Q: The target is the Barrier-to-autointegration factor-like protein of placental mammals: MDDMSPRLRAFLSEPIGEKDVAWVDGISRELAINLVTKGFNKAYVLLGQFLLMHKNEAEFQRWIICCCGATECEARQSSTCLKEWCSCFL

The starting binder is a nanobody, numbered sequentially along its chain: EVQLVESGGGLVQPGGSLTLSCAASGSTYRIKVMAWYRQAPGKKRELVAGIRRGGSTDYADSVKGRFTISRDNAKNSVYLQMNSLRAEDTAVYYCAVKLYGSDLPSHWGQGTLVTVSS

Modelled complex:
């Protein structure tokens, strides 16, 4: 069964708009605080970072772990979320 | 658990028009791309047009300007408007979908024959 988590399903169901970064699947409360502190307060800003990295999941995961304090799980979930959003909307 | 039902194929003269339809049912929230492929006898199946959930489209160069793909989200349906048809458009046309988690089409319709003949 390839069911999506409810959080991922909701994120993929509509345009990104002005959603806060915490809407991105895999972004915990603690990670969201760190991201906001670094200027990544909106989902579209984090999407912008992913796009600057040419949709490279490994590079994005390394960056969000190293520079933003994400766990490996958060890095994988958030990169998957952004990648699938691009597949649905771009 | 995703099913696709195609319709609209038939015989048409060169320069004519035809509209293909494909209705999706089941776990449609999993669909990220709906597309039309075609396969002429002796040739590989090729992408004709695709449309993403967000509405962006892609077309094969051979059909640009002649074919238009559109989507009705409320009906989970995709349509292919084919205008200015040519003999080389003769093929079986297949509806296909890409689901969440996959980079390749995973579910296919049964196919609908389009014959362009004078």

A: All structures and binding changes here are computed predictions, not measurements.

Q: How do the binder mutations S56→H and Y100→N rate as a pair?

A: Very harmful, according to the prediction. In the starting binder, our reference, Y100 of CDR3 rests against the target's M4, L8 and E84, while S56 of CDR2 only grazes the target's F89 and L90. The variant cannot be placed reliably on the target. Trading a large aromatic ring for a small polar amide is the likelier cause, but this design does not separate the mutations.

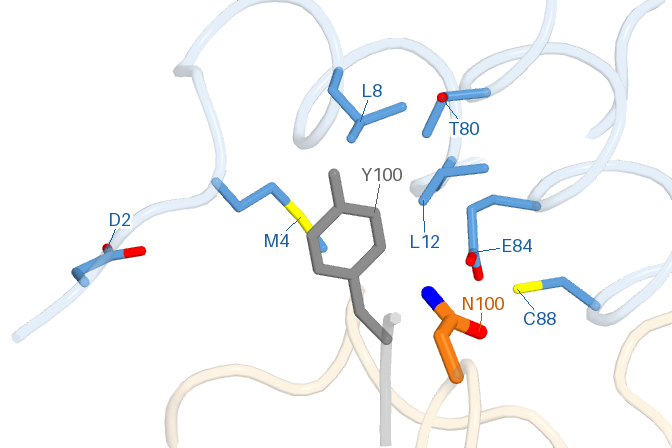
Y100→N is shown near target M4, L8, L12 and E84, with the old side chain gray, the new one orange and target residues blue. Dashes in these pictures mark polar contacts in a single prediction; the text counts only contacts that most of the models share.

Q: Following D103→Q, how does the binder compare with the reference?

A: It is predicted to bind far worse. D103 in CDR3 only brushes the target's K83, yet with glutamine no dependable binding arrangement emerges. A negative charge near that lysine may help, though so faint a contact does not explain the size of the loss.

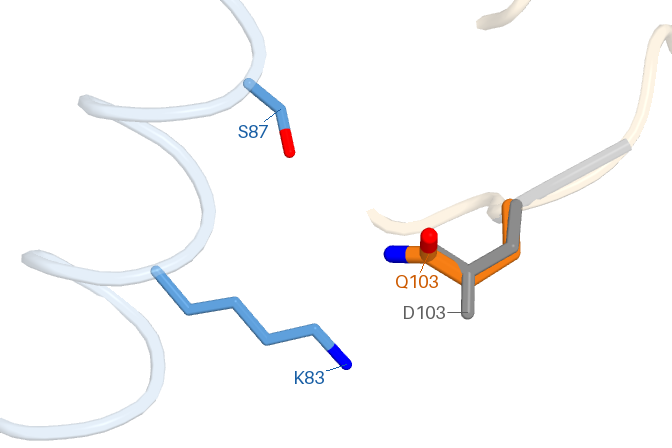
D103→Q is overlaid on the reference's pose, beside target K83 and S87.

Q: Would Y29→L likely compromise the binder's hold?

A: Yes, the modelled hold weakens severely. Y29 in CDR1 lies against the target's M4 and R9, and with leucine the binder's position becomes uncertain. Leucine is hydrophobic, but it is shorter and lacks the flat ring that probably suits these long methionine and arginine side chains.

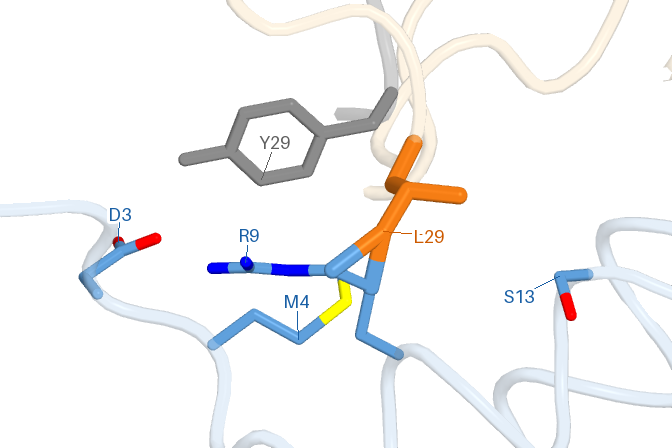
Y29→L is shown with target D3, M4, R9 and S13.

Q: R52→K with Y100→F: good idea or bad idea for binding?

A: Good idea: predicted affinity rises, and this design becomes the reference. In CDR2, K52 keeps the arginine's packing against target C88 and L90, while its hydrogen bond moves from the backbone of S87 to that of L90. F100 still meets target M4 and E84, and exchanges L8 for L12 and C88. The binder's K32 stops touching C88. Dropping the tyrosine hydroxyl may suit this largely nonpolar patch, but neither mutation can be credited alone.

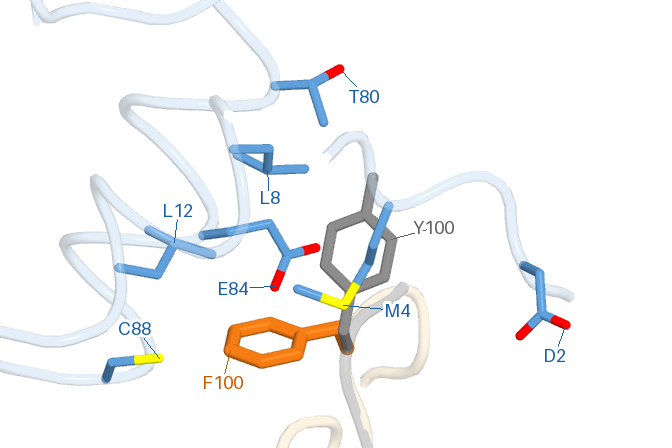
Y100→F is shown among target M4, L8, L12, E84 and C88.

Q: What does K32→T do to affinity?

A: It sharply reduces the computed affinity. K32 in CDR1 forms a salt bridge with the target's E84 and leans on S87, both in a helix. With threonine, no convincing complex is found, plausibly because a short, neutral side chain cannot replace that charge pairing.

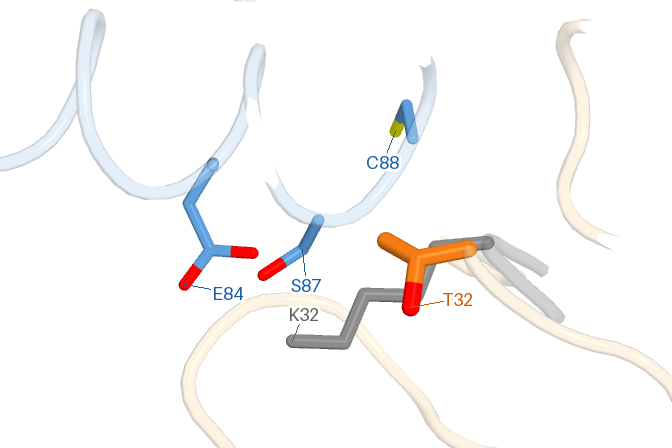
K32→T is shown beside target E84, S87 and C88.

Q: True or false: V33→L with R53→W would cost the binder some binding.

A: True, and the predicted loss is large. V33 in CDR1 hardly reaches the target's S87. R53 in CDR2 hydrogen-bonds to the backbone of target L12, packs against C88 and pairs with it backbone to backbone. The variant has no trustworthy placement. Bulky tryptophan may be unable to reproduce arginine's bond to L12, although either mutation could contribute.

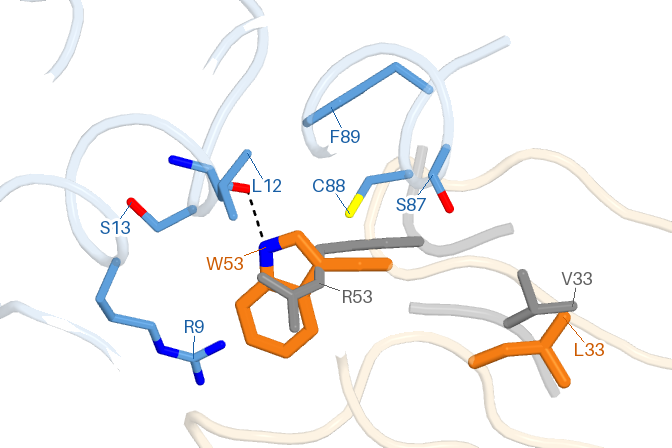
R53→W and V33→L are shown with target L12, S13, S87 and C88.

Q: How does G101→R rate as a modification?

A: Beneficial, the prediction says, so it is carried into the reference. G101 in CDR3 offers only a backbone hydrogen bond to the target's E84. Arginine keeps it, adds a salt bridge to target D3 and packs against T80. The binder's Y29 also gains packing and a hydrogen bond with target D2. A long, positive side chain seems to suit the acidic loop at the target's N-terminus.

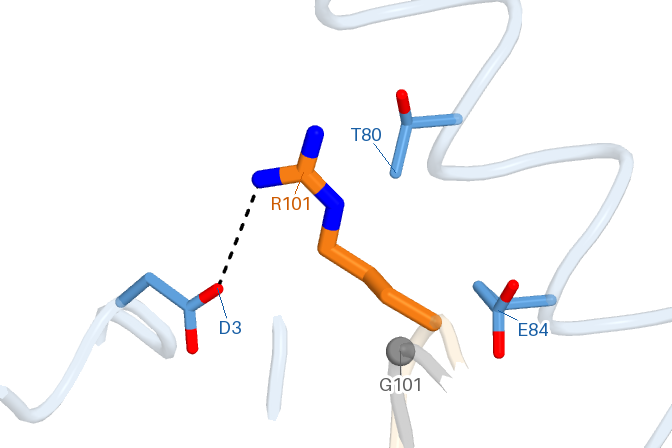
G101→R is shown with target D3, T80 and E84.

Q: After F100→K, how does binding compare with the reference?

A: It is expected to be far worse. In the current reference, F100 nestles among the target's D3, M4, L8, L12, T80 and E84, whereas the lysine variant has no clear binding mode. Despite the acids nearby, putting a charge against methionine and leucines is probably costly.

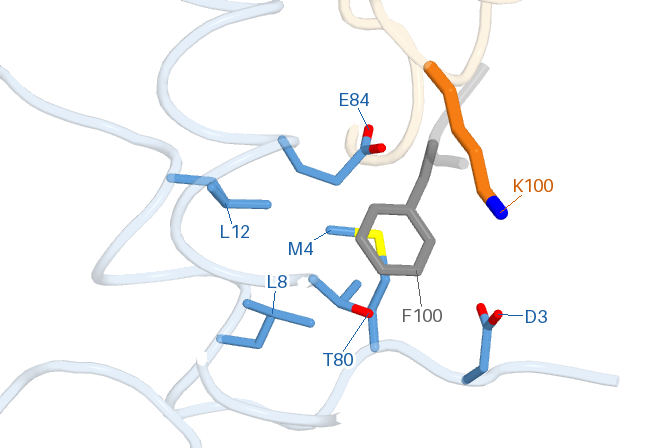
F100→K is overlaid on the reference's pose, among target D3, M4, L8, L12, T80 and E84.

Q: Is R30→V likely to loosen the binder's hold?

A: Yes, the predicted hold is much weaker. R30 in CDR1 makes a salt bridge with the target's D3 and packs against M4, while valine merely skims M4. The binder's Y29 also loses its contacts with D2, and F100 its contact with D3, suggesting that R30 helps hold this target loop in place.

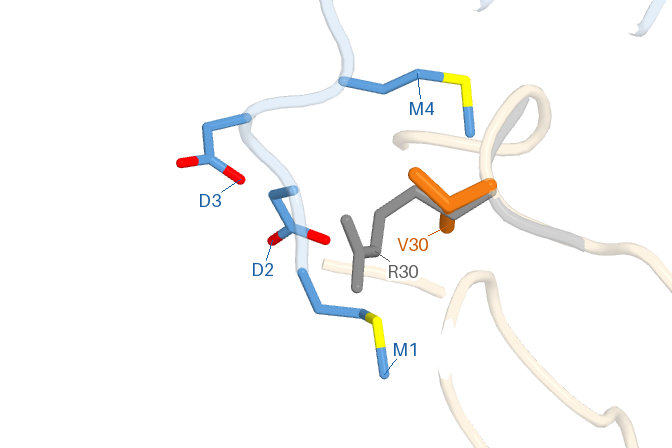
R30→V is shown beside target M1, D2, D3 and M4.

Q: Y29→R: good or bad for binding?

A: Bad, with a steep drop in computed binding. Y29 now hydrogen-bonds to the target's D2 and lies against D2, M4 and R9. With arginine, the complex cannot be modelled with confidence. Arginine could in principle pair with D2, but it gives up the ring and may be repelled by R9.

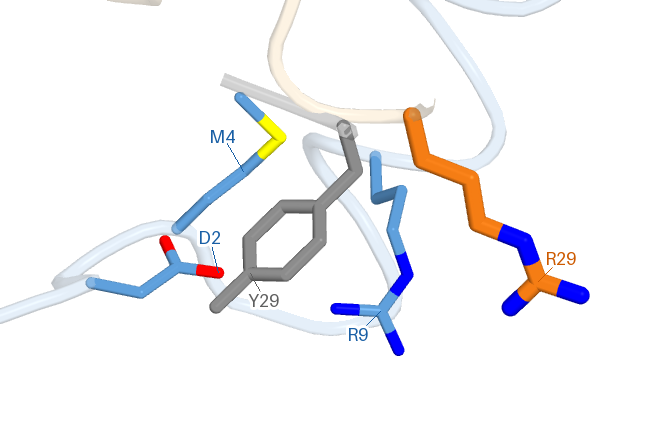
Y29→R is shown with target D2, M4 and R9.

Q: What happens to affinity with G54→D?

A: It falls a long way in the prediction. The backbone of G54, in CDR2, hydrogen-bonds to the backbone of target C88, and the aspartate variant finds no reliable fit. Such a close approach may leave no room for a side chain, or may need a backbone shape that glycine adopts most easily.

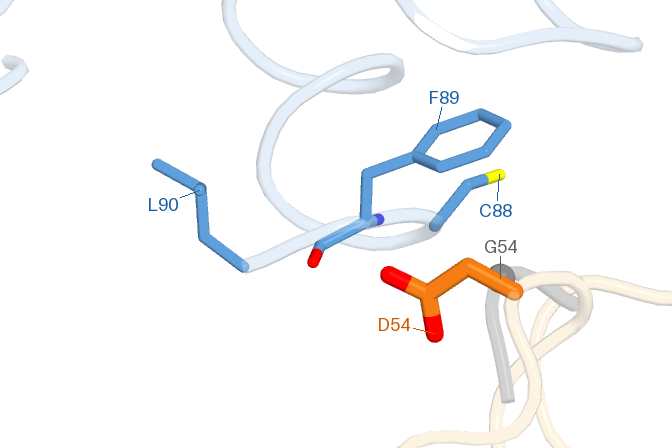
G54→D is overlaid on the reference's pose, near target C88, F89 and L90.

Q: True or false: Y29→E would sacrifice some binding.

A: True, binding is predicted to drop. Glutamate only grazes the target's M4 and R9 and loses tyrosine's contacts with D2. Elsewhere, the binder's R30 comes away from M4, F100 comes away from D3, and R101 loses its salt bridge to D3. A negative charge may disturb this acidic loop, but the missing aromatic side chain is what the leucine, arginine and glutamate variants share.

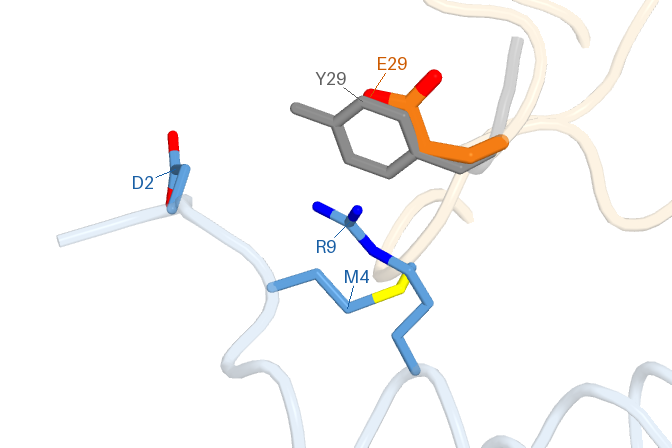
Y29→E is shown with target D2, M4 and R9.

Q: How would you rate F100→E?

A: Strongly harmful to modelled binding. The ring's packing around target M4, L8 and L12 gives way to an uncertain placement of the binder. Since lysine also fares badly, this position appears to need a nonpolar surface rather than a charge of either sign.

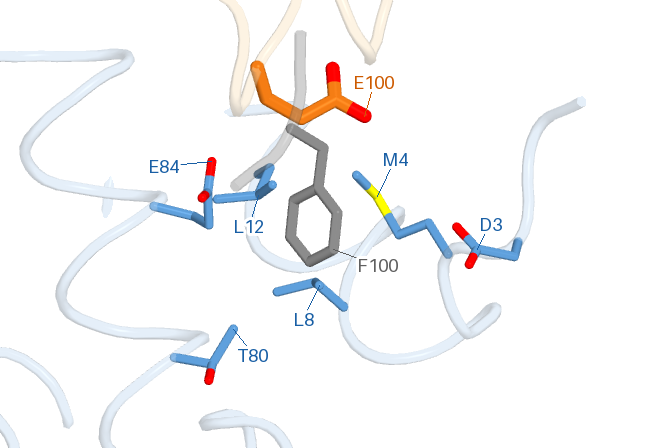
F100→E is shown among target D3, M4, L8, L12, T80 and E84.

Q: With P105→Y, how does the binder compare with the reference?

A: It is predicted to bind better, and becomes the new reference. Neither proline nor tyrosine at this CDR3 position touches the target consistently, so the contacts do not explain the gain. An effect on the loop's shape is possible.

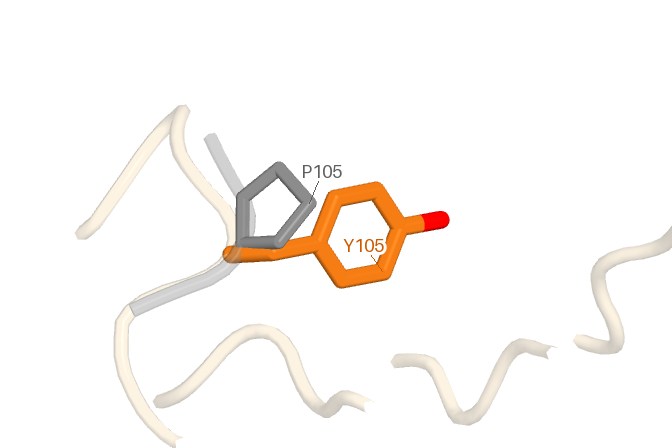
P105→Y is shown with no target residue close enough to be drawn.

Q: Would R53→Y compromise the hold on the target?

A: Yes, the computed hold suffers greatly. Tyrosine keeps the packing and backbone pairing with target C88 and adds contact with S13 and F89, but loses the hydrogen bond to the L12 backbone. The binder's R30 also leaves target M4, and D103 loses a salt bridge that it makes with target K83 in the reference. Extra aromatic packing apparently cannot replace arginine's polar reach.

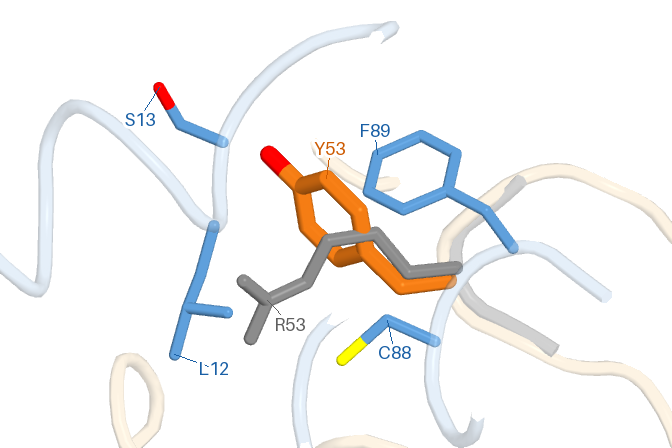
R53→Y is shown with target L12, S13, C88 and F89.

Q: V33→L on its own: good idea or bad idea?

A: Bad idea, as predicted binding drops. Valine lightly touches the target's S87, and leucine makes no lasting contact. The binder's R53 loses its hydrogen bonds to target L12 and C88, and D103 its salt bridge to K83, so the larger side chain may shift the neighbouring loops. V33→L could therefore share the blame in its earlier pairing with R53→W.

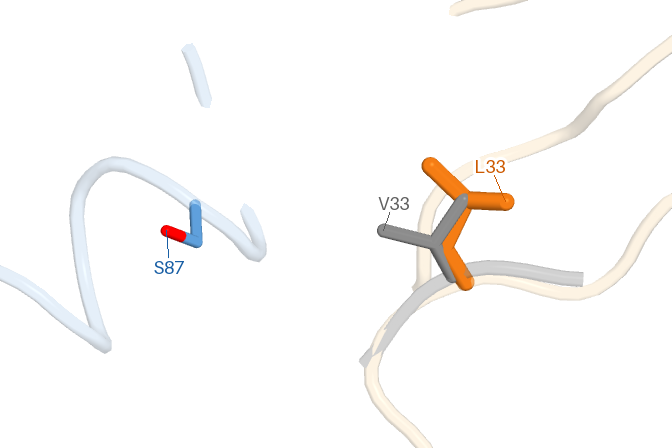
V33→L is shown beside target S87.

Q: Which design ranks highest overall?

A: The one carrying R52→K, Y100→F, G101→R and P105→Y. It is predicted to bind far better than the start, with a confidently modelled interface.

Its sequence is: EVQLVESGGGLVQPGGSLTLSCAASGSTYRIKVMAWYRQAPGKKRELVAGIKRGGSTDYADSVKGRFTISRDNAKNSVYLQMNSLRAEDTAVYYCAVKLFRSDLYSHWGQGTLVTVSS

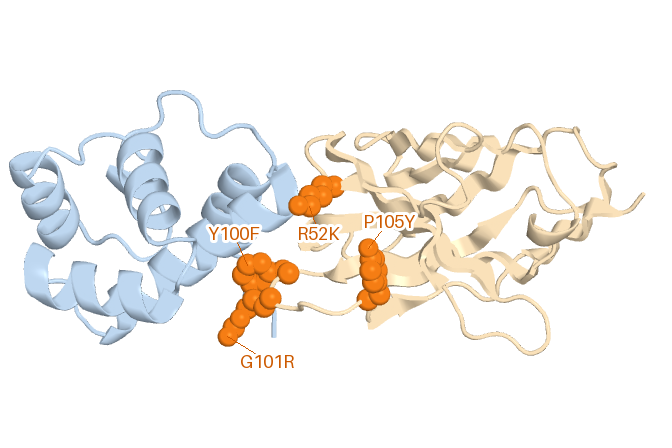
The whole final complex is shown with the target pale blue, the binder pale orange and the side chains that differ from the start as orange spheres.

Q: What does this target want from a binder?

A: The predictions favor aromatic rings around the target's M4: tyrosine at binder position 29, which also reaches D2 and R9, and phenylalanine at 100, against L8 and L12. Around these they favor complementary charges, with the binder's R30 and R101 facing target D3, K32 facing E84, and D103 facing K83.

At the target's C-terminal end, they favor backbone pairing with C88 through binder positions 53 and 54, with arginine at 53 to reach the L12 backbone and glycine at 54. Lysine at 52 packs against C88 and L90, though its own contribution is unresolved. Tyrosine at 105 is preferred to proline without steady target contact.

They argue against charge at binder position 100, replacing the ring at 29, neutralizing the salt-bridging residues, an aromatic at 53, and added bulk at 33 or 54.